The binder covers a mostly helical surface, with adjoining strands and loops, on a bacterial HTH arsR-type domain-containing protein. Nothing here is measured in a laboratory: structures and binding outcomes alike are computed predictions.

Target sequence: MEEKKKGTFRIKRETHTVSQQVKDNLKAYNKIKKQVIEAMGDEELTIPQIAAKLNMSQPDTLYYVMSLLKFGTVVAAGIDDMDEYYYYKLKK

Starting binder, 93 residues: GPSKLEKKLEKLLEKVEELVEAVDNDDDLDEDDGKAAIAKYDKIFKKAAVVAVNDQKINKRGKKIAEIIEKFFLKLLDLEEKLDEIIEKKLSQ

A model of the two together, with the target as the first chain:
Amino acid sequence: MEEKKKGTFRIKRETHTVSQQVKDNLKAYNKIKKQVIEAMGDEELTIPQIAAKLNMSQPDTLYYVMSLLKFGTVVAAGIDDMDEYYYYKLKK
Amino acid sequence: GPSKLEKKLEKLLEKVEELVEAVDNDDDLDEDDGKAAIAKYDKIFKKAAVVAVNDQKINKRGKKIAEIIEKFFLKLLDLEEKLDEIIEKKLSQ
Repeated sequence: MEEKKKGTFRIKRETHTVSQQVKDNLKAYNKIKKQVIEAMGDEELTIPQIAAKLNMSQPDTLYYVMSLLKFGTVVAAGIDDMDEYYYYKLKK
Repeated sequence: GPSKLEKKLEKLLEKVEELVEAVDNDDDLDEDDGKAAIAKYDKIFKKAAVVAVNDQKINKRGKKIAEIIEKFFLKLLDLEEKLDEIIEKKLSQ
């Protein structure tokens, strides 16, 4: 059966219970969390740059970066005076 | 600008707060109700993420916009966790 949802924001499985849906979302989150961390490495990156590296939509990327920010894995890296996107980096 | 972004995001936040309260007050919540609540949250979250991304592309700044987005989405993620916990608790009863 083909997976219905793209973008990996939250997995919906029409045949699953709500409890399984929540568990699957946590598993998907942890997998993509690792991918975001690996993509960032030692770099200071914007949301569009991370999205491009992972071939992921910008709204999905925003979700994971904000989630990593909530848990302290990611921090704001820079604020510059140019009309550019805000940069994020891994906390170390 | 920032006031317009804040107004859009606050409206979406209010909708999520109302959803969480409605689910919390529903003593007869069943599996279909739980799935519908999660789907409604997902729609609201996606709309908020699109609004934020589009505003950032247009404005291309800067500490104030990033702080508004971060503040809003940290609150929204807290509500997501709360919603998931409430639904799981009610369906396990």

At the start, the binder's second and third helices lie against the target from Q58 to K70, with further contacts around V18 and Y86. Each step swaps binder residues in the best design so far and is judged against it.

## Step 1

Problem: Should we worry about binding after swapping L to W at position 74 and D to I at position 78?

Solution: Yes, binding is predicted to worsen sharply, and the variant cannot be placed reliably on the target. In the third helix, L74 rests against target K70 while D78 pairs with its positive charge. Tryptophan adds bulk and isoleucine removes the countercharge, so either could be responsible.

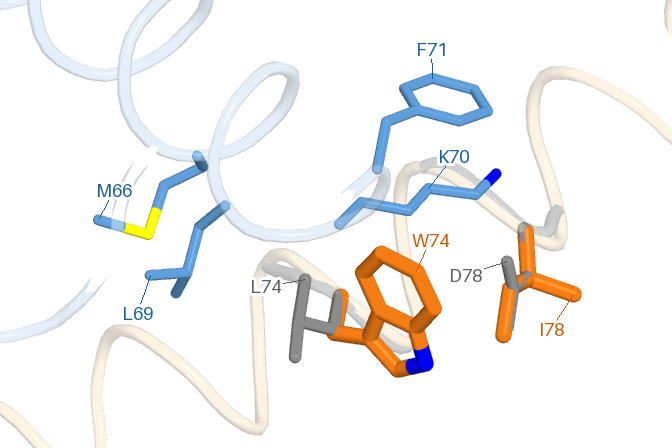
L to W at 74 and D to I at 78, overlaid on the earlier pose near target L69 and K70, with old side chains gray, new ones orange and target residues blue. Here and below, any dashes link polar atoms that lie close in one sampled model; the text counts only contacts that most of the models share.

## Step 2

Problem: Should we expect E to Y at position 80 to leave binding intact, or change it?

Solution: Change it, for the worse, with the modelled placement uncertain. E80, in the third helix, hydrogen bonds to target Y63. A large, neutral ring may suit this spot less well than a flexible acid.

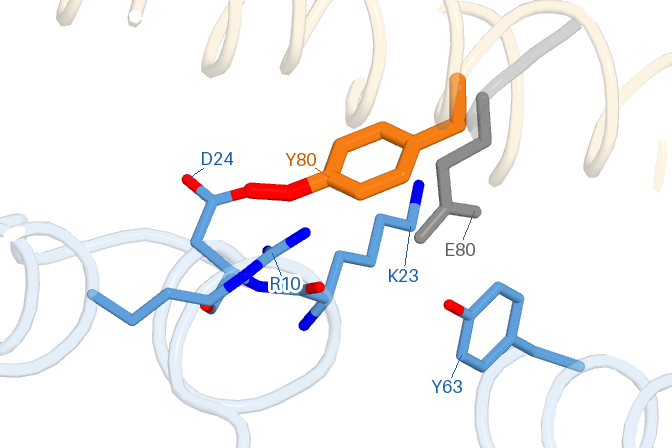
E to Y at 80, near target K23, D24 and Y63.

## Step 3

Problem: Is combining F to M at position 45, E to I at 70, L to T at 77 and E to I at 80 an improvement or a regression?

Solution: A large predicted regression, with no dependable pose. Binder F45, L77 and E80 all meet target Y63 beforehand, and E70 hydrogen bonds to target Y88. Disturbing three neighbors of one ring may be too much, but no single swap can be blamed.

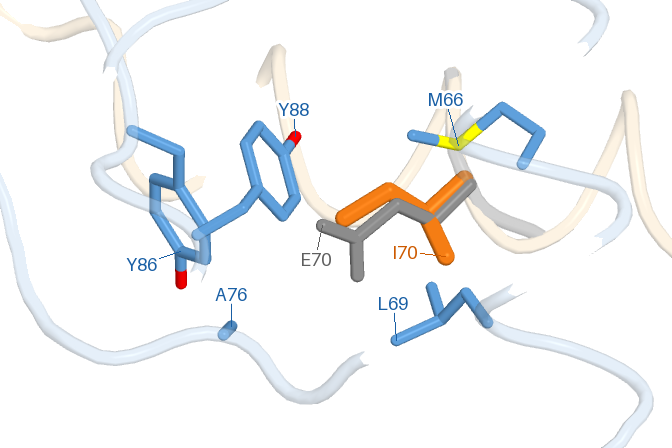
E to I at 70, near target M66, L69 and Y88.

## Step 4

Problem: In which direction do K to Y at position 63 and L to F at position 74 shift affinity?

Solution: Neither; predicted affinity is about unchanged. Y63 on the binder keeps target I79 and adds packing and a backbone hydrogen bond with Y86, while F74 reaches target L69 as well as K70. However, the binder shifts, losing E70's packing on target Y88 and E81's salt bridge to target K70. Gains and losses may cancel, and the starting design stays.

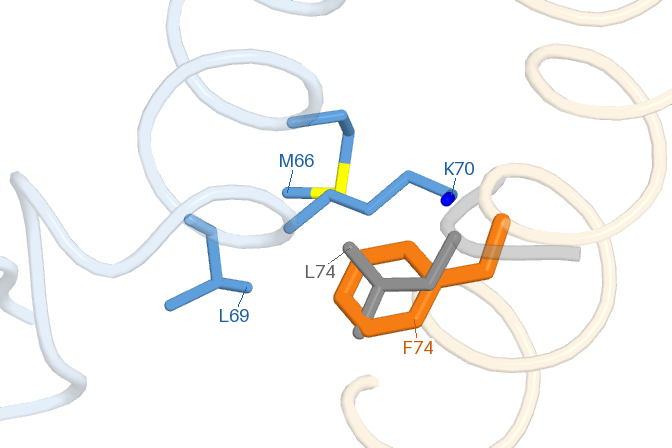
L to F at 74, near target M66, L69 and K70.

## Step 5

Problem: Does E to L at position 88 strengthen the binder's hold?

Solution: Yes, it is predicted to strengthen binding, and it is carried forward. Near the end of the third helix, E88 only grazes target S19 and V22, whereas L88 settles against both and V18. Leucine probably suits these valines because it covers nonpolar surface without burying a charge. Binder E80 loses its hydrogen bond to target Y63, so that bond appears dispensable.

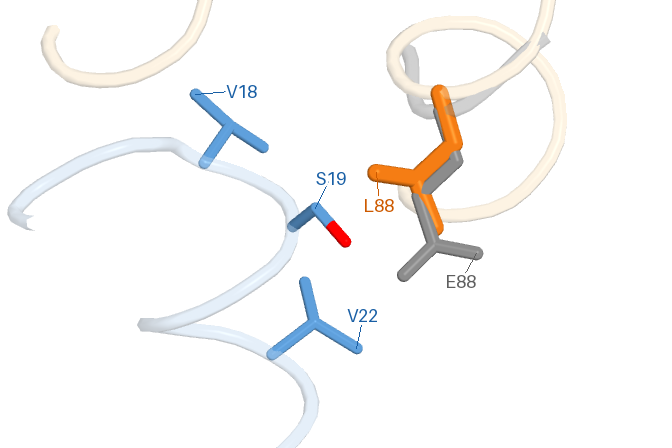
E to L at 88, near target V18, S19 and V22.

## Step 6

Problem: Is V to G at position 50 with K to P at position 63 an upgrade or a downgrade?

Solution: A steep downgrade in predicted binding. Glycine gives up most of V50's contact with target P59, and position 63 moves from target Y86 to I79. Binder V53, I69 and L88 also lose contacts. Both swaps sit in helices, which flexible glycine and proline, lacking a backbone NH, tend to destabilize.

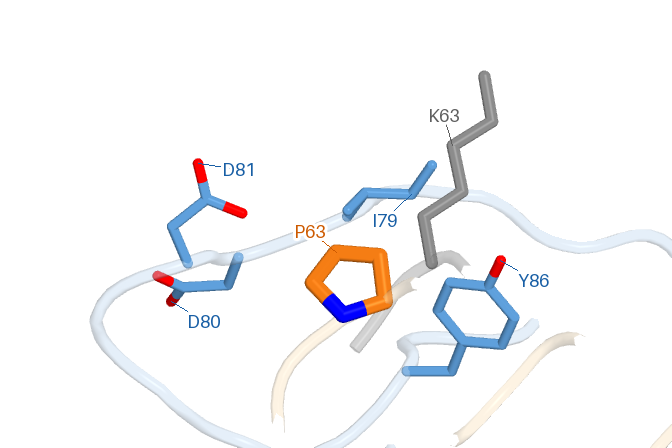
K to P at 63, near target I79 and Y86.

## Step 7

Problem: Should we worry about binding after swapping F to M at position 45 and Q to M at position 56?

Solution: No, binding is predicted to improve, and both second-helix swaps are kept. M45 lies against target Y63, as F45 does. Q56 has no lasting partner, but M56 reaches target I47. That new nonpolar contact is a plausible contributor, though binder E80 also regains target Y63 and the swaps are not tested separately.

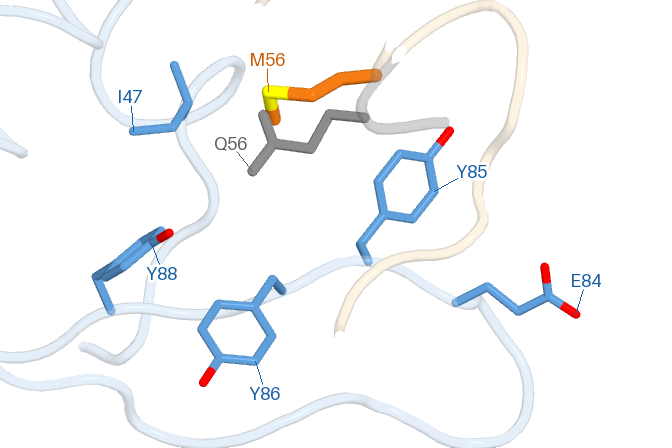
Q to M at 56, near target I47 and Y85.

## Step 8

Problem: Should we expect I to D at position 69 and E to K at position 70 to leave binding intact, or change it?

Solution: Leave it intact, by prediction, so neither is kept. Position 69 trades target L62 for M66. Position 70 keeps target L69 but loses M66 and the hydrogen bond to Y88. Binder M56 picks up target P48 and Y85, perhaps compensating for an acid placed beside nonpolar surface.

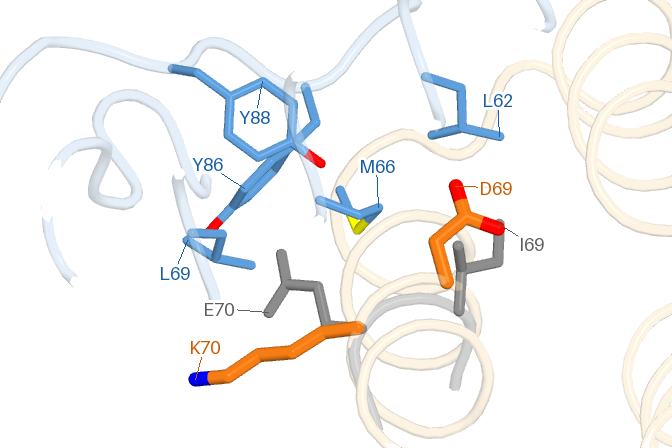
I to D at 69 and E to K at 70, near target L62, M66, L69 and Y88.

## Step 9

Problem: Is K to H at position 46 an improvement or a regression?

Solution: Neither; it is predicted to perform on par and is set aside. K46, in the second helix, no longer holds its starting salt bridge to target D60, and histidine merely brushes P59 and D60. There seems little to lose or gain in this exchange.

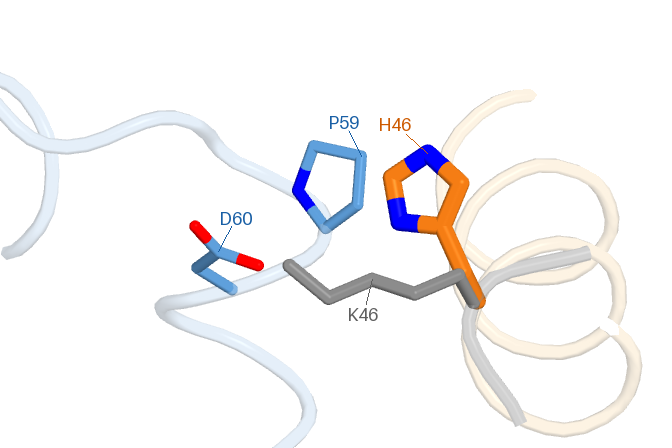
K to H at 46, near target P59 and D60.

## Step 10

Problem: In which direction do F to H at position 73 and I to A at position 87 shift affinity?

Solution: Far downward in the prediction, and the pose is unresolved. F73 covers target L62 and M66, and I87 covers target V18. A polar ring and a tiny methyl group probably serve these two greasy patches poorly.

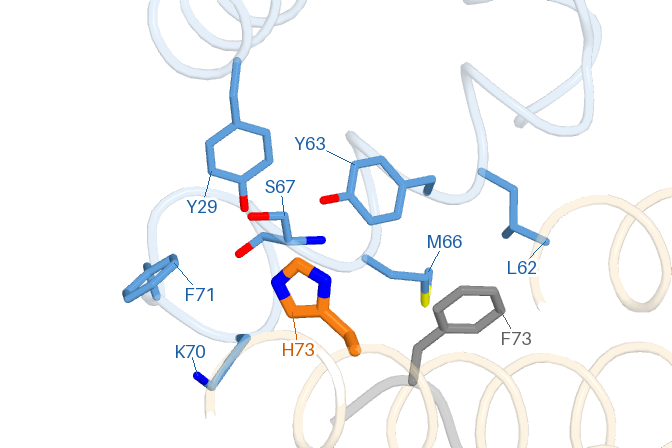
F to H at 73, overlaid on the earlier pose near target L62, Y63 and M66.

## Step 11

Problem: Do K to F at position 35, V to A at 53, K to Y at 57 and I to P at 87 strengthen the hold?

Solution: No, predicted binding gets much weaker, with no trustworthy placement. The two lysines make only glancing contacts, but V53 nestles against target Q58, P59 and L62, and I87 against V18. Shrinking the valine and putting proline into the third helix are the likelier causes.

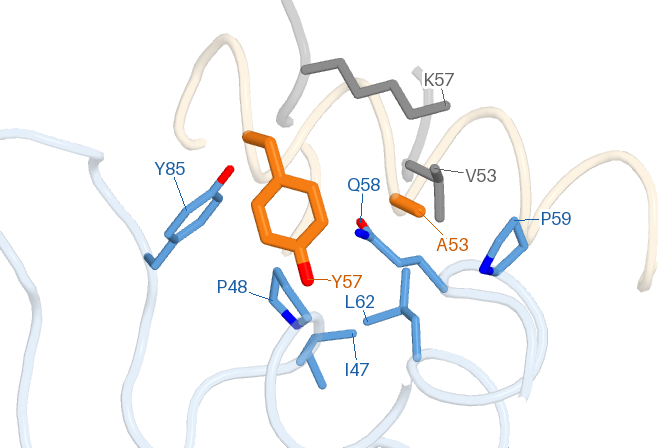
V to A at 53 and K to Y at 57, near target Q58, P59 and L62.

## Step 12

Problem: Is combining K to W at position 46, K to R at 63, F to I at 73 and D to E at 78 an upgrade or a downgrade?

Solution: Neither; it is a predicted sideways move and is not kept. W46 gains target P59, and R63 stays on target Y86. I73 keeps target M66 but loses L62, while E78 loses the salt bridge to target K70. Neither that bridge nor a ring at position 73 seems essential in this combination.

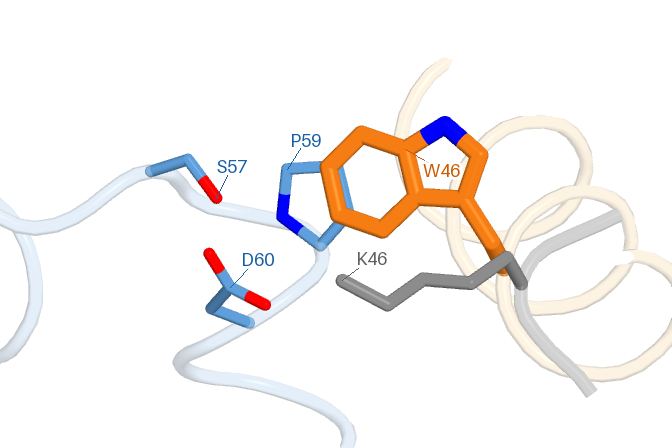
K to W at 46, near target S57, P59 and D60.

## Step 13

Problem: Should we worry about binding after swapping K to D at position 46, A to R at 52, K to Q at 60 and E to K at 80?

Solution: Yes, predicted binding falls steeply, and the model finds no convincing arrangement. Only E80 has a firm contact beforehand, with target Y63, and its charge is reversed. D46 might also repel target D60, and R52 might crowd target L62, which A52 just skims.

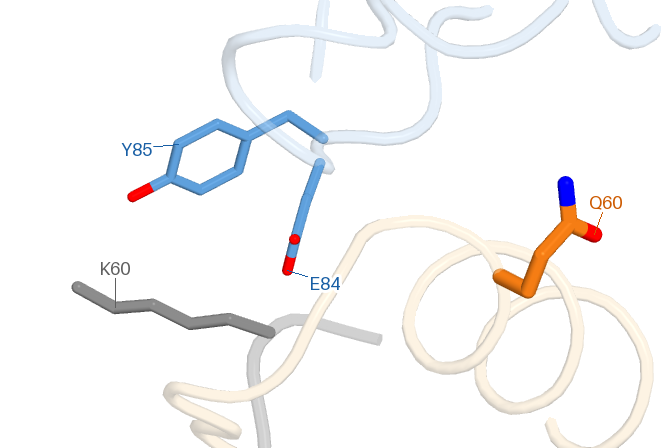
K to Q at 60, overlaid on the earlier pose near target E84 and Y85.

## Step 14

Problem: Should we expect R to I at position 61 and L to M at position 77 to leave binding intact, or change it?

Solution: Change it, for the worse, according to the prediction. Loop position 61 stays marginal near target E84, and M77 keeps leucine's partners, target Y63, M66, S67 and K70. Binder E80's packing on target Y63 and E81's salt bridge to target K70 disappear, but other contacts form, so the decline is not clearly explained.

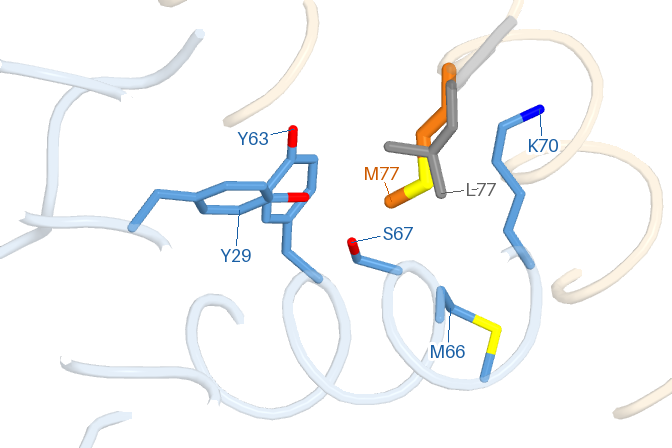
L to M at 77, near target Y63, M66, S67 and K70.

## Step 15

Problem: Is combining A to L at position 49, E to I at 70, L to F at 74 and L to F at 77 an improvement or a regression?

Solution: A predicted improvement, and all four are carried forward. L49 extends from target P59 to L62 and Y63. I70 keeps target M66 and L69, exchanging the Y88 hydrogen bond for packing on Y86. F74 adds target L69 and a backbone hydrogen bond with K70, while F77 keeps leucine's partners. Fuller nonpolar coverage probably outweighs the lost polar contacts, including E81's salt bridge, though the credit belongs to the group.

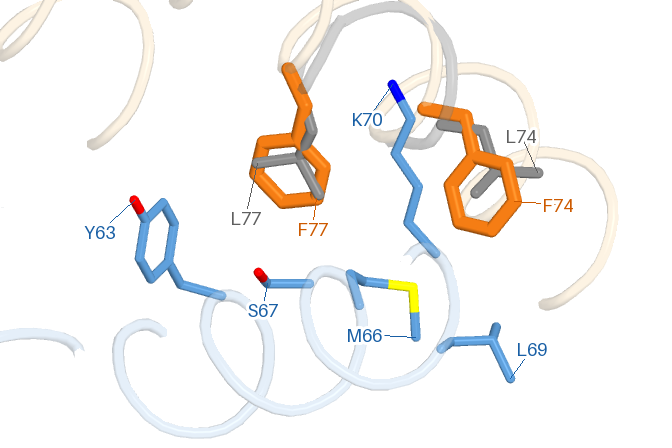
L to F at both 74 and 77, near target Y63, M66, L69 and K70.

## Step 16

Problem: In which direction do K to Q at position 35 and A to V at position 66 shift affinity?

Solution: Neither; computed affinity holds level, and both are set aside. Q35 preserves the hydrogen bond to the backbone of target H16, which needs a donor but no charge, and leans on V18 instead of T17. V66 meets target Y86 as alanine does, while binder M56 loses target I47.

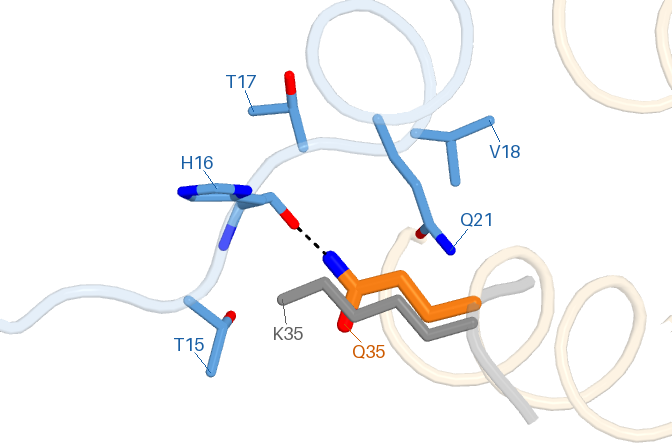
K to Q at 35, near target H16, T17 and V18.

## Step 17

Problem: Do E to K at position 31, L to V at 49, K to I at 63 and L to N at 91 strengthen the hold?

Solution: No, binding is predicted to weaken greatly. K31 loses glutamate's hydrogen bond to the backbone of target V18, and binder K35 loses its bond to target H16. V49 no longer reaches target L62, I63 drops target Y86, and N91 puts a polar group against V18. The damage is probably shared.

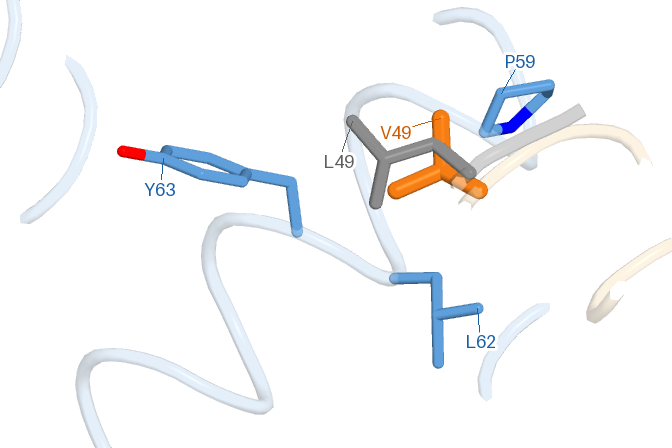
L to V at 49, near target P59, L62 and Y63.

## Step 18

Problem: Is E to M at position 31 with A to E at position 66 an upgrade or a downgrade?

Solution: A large predicted downgrade. M31 touches target E14, T17 and V18, and E66 keeps target Y86 and adds a hydrogen bond to Y88. Yet the bonds from binder positions 31 and 35 to the target backbone vanish again, as does I87's contact with V18. This suggests that E31 anchors the region, although neither step changes it alone.

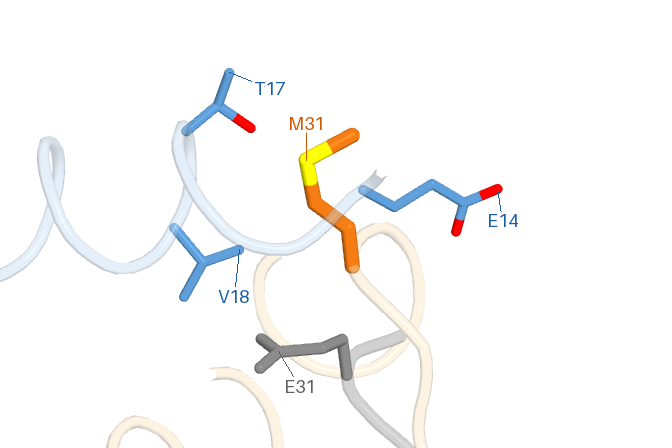
E to M at 31, near target E14, T17 and V18.

## Step 19

Problem: Should we worry about binding after swapping K to Q at position 46, G to A at 62 and D to E at 84?

Solution: No, predicted binding improves, and all three are kept. Q46 only skirts target P59 and D60. Where G62 makes faint contact, A62 lies against target E84 and Y85 and forms a backbone-to-backbone hydrogen bond with D83, perhaps because alanine steadies the start of the third helix. The binder's longer E84 rests on target V22, which aspartate hardly reaches. Individual contributions remain unknown.

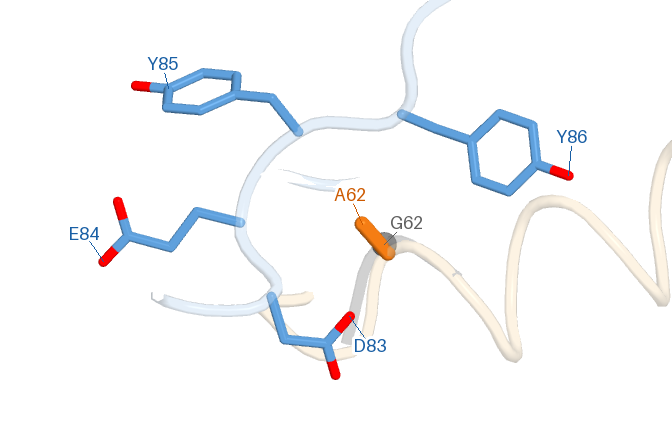
G to A at 62, near target D83, E84 and Y85.

## What this target wants

The best design overall combines the swaps from steps 5, 7, 15 and 19. It is predicted to bind far better than the start, with a confidently modelled interface.

Final binder: GPSKLEKKLEKLLEKVEELVEAVDNDDDLDEDDGKAAIAKYDKIMQKALVVAVNDMKINKRAKKIAEIIIKFFFKLFDLEEKLEEIILKKLSQ

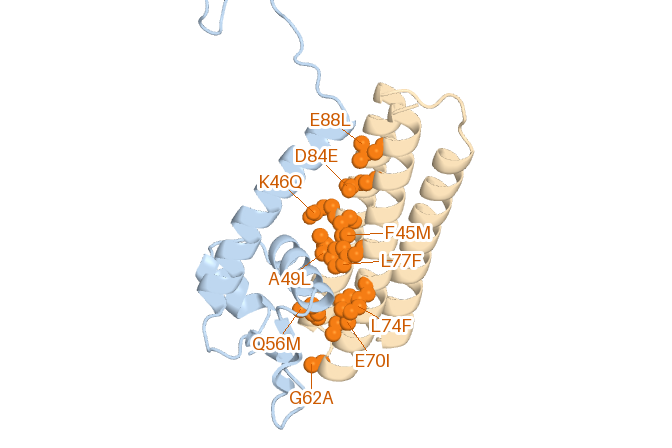
The final complex, with the target pale blue, the binder pale orange and side chains that differ from the start as orange spheres.

The predictions favor broad nonpolar coverage of the target from P59 to K70. Binder M45, L49, V50 and V53 supply it from one helix, and I69, I70, F73, F74 and F77 from the other, with M56 reaching target I47. A second patch, around target V18, favors aliphatic side chains at binder positions 87, 88 and 91. Leucine at 88 is the only gain traced to a single swap.

At the edges, the predictions favor an acid at binder position 31 and a hydrogen bond donor at 35 for the target backbone at V18 and H16. Small nonpolar residues at 62 and 66 suit the target's D83 to Y86 stretch. Position 46 accepts varied side chains, and individual salt bridges to target K70 appear negotiable.

The predictions disfavor replacing binder E80, and, with less certainty because the swaps come in groups, replacing E31, shrinking the side chains at 49, 50, 53 or 87, and putting proline or glycine into the contacting helices.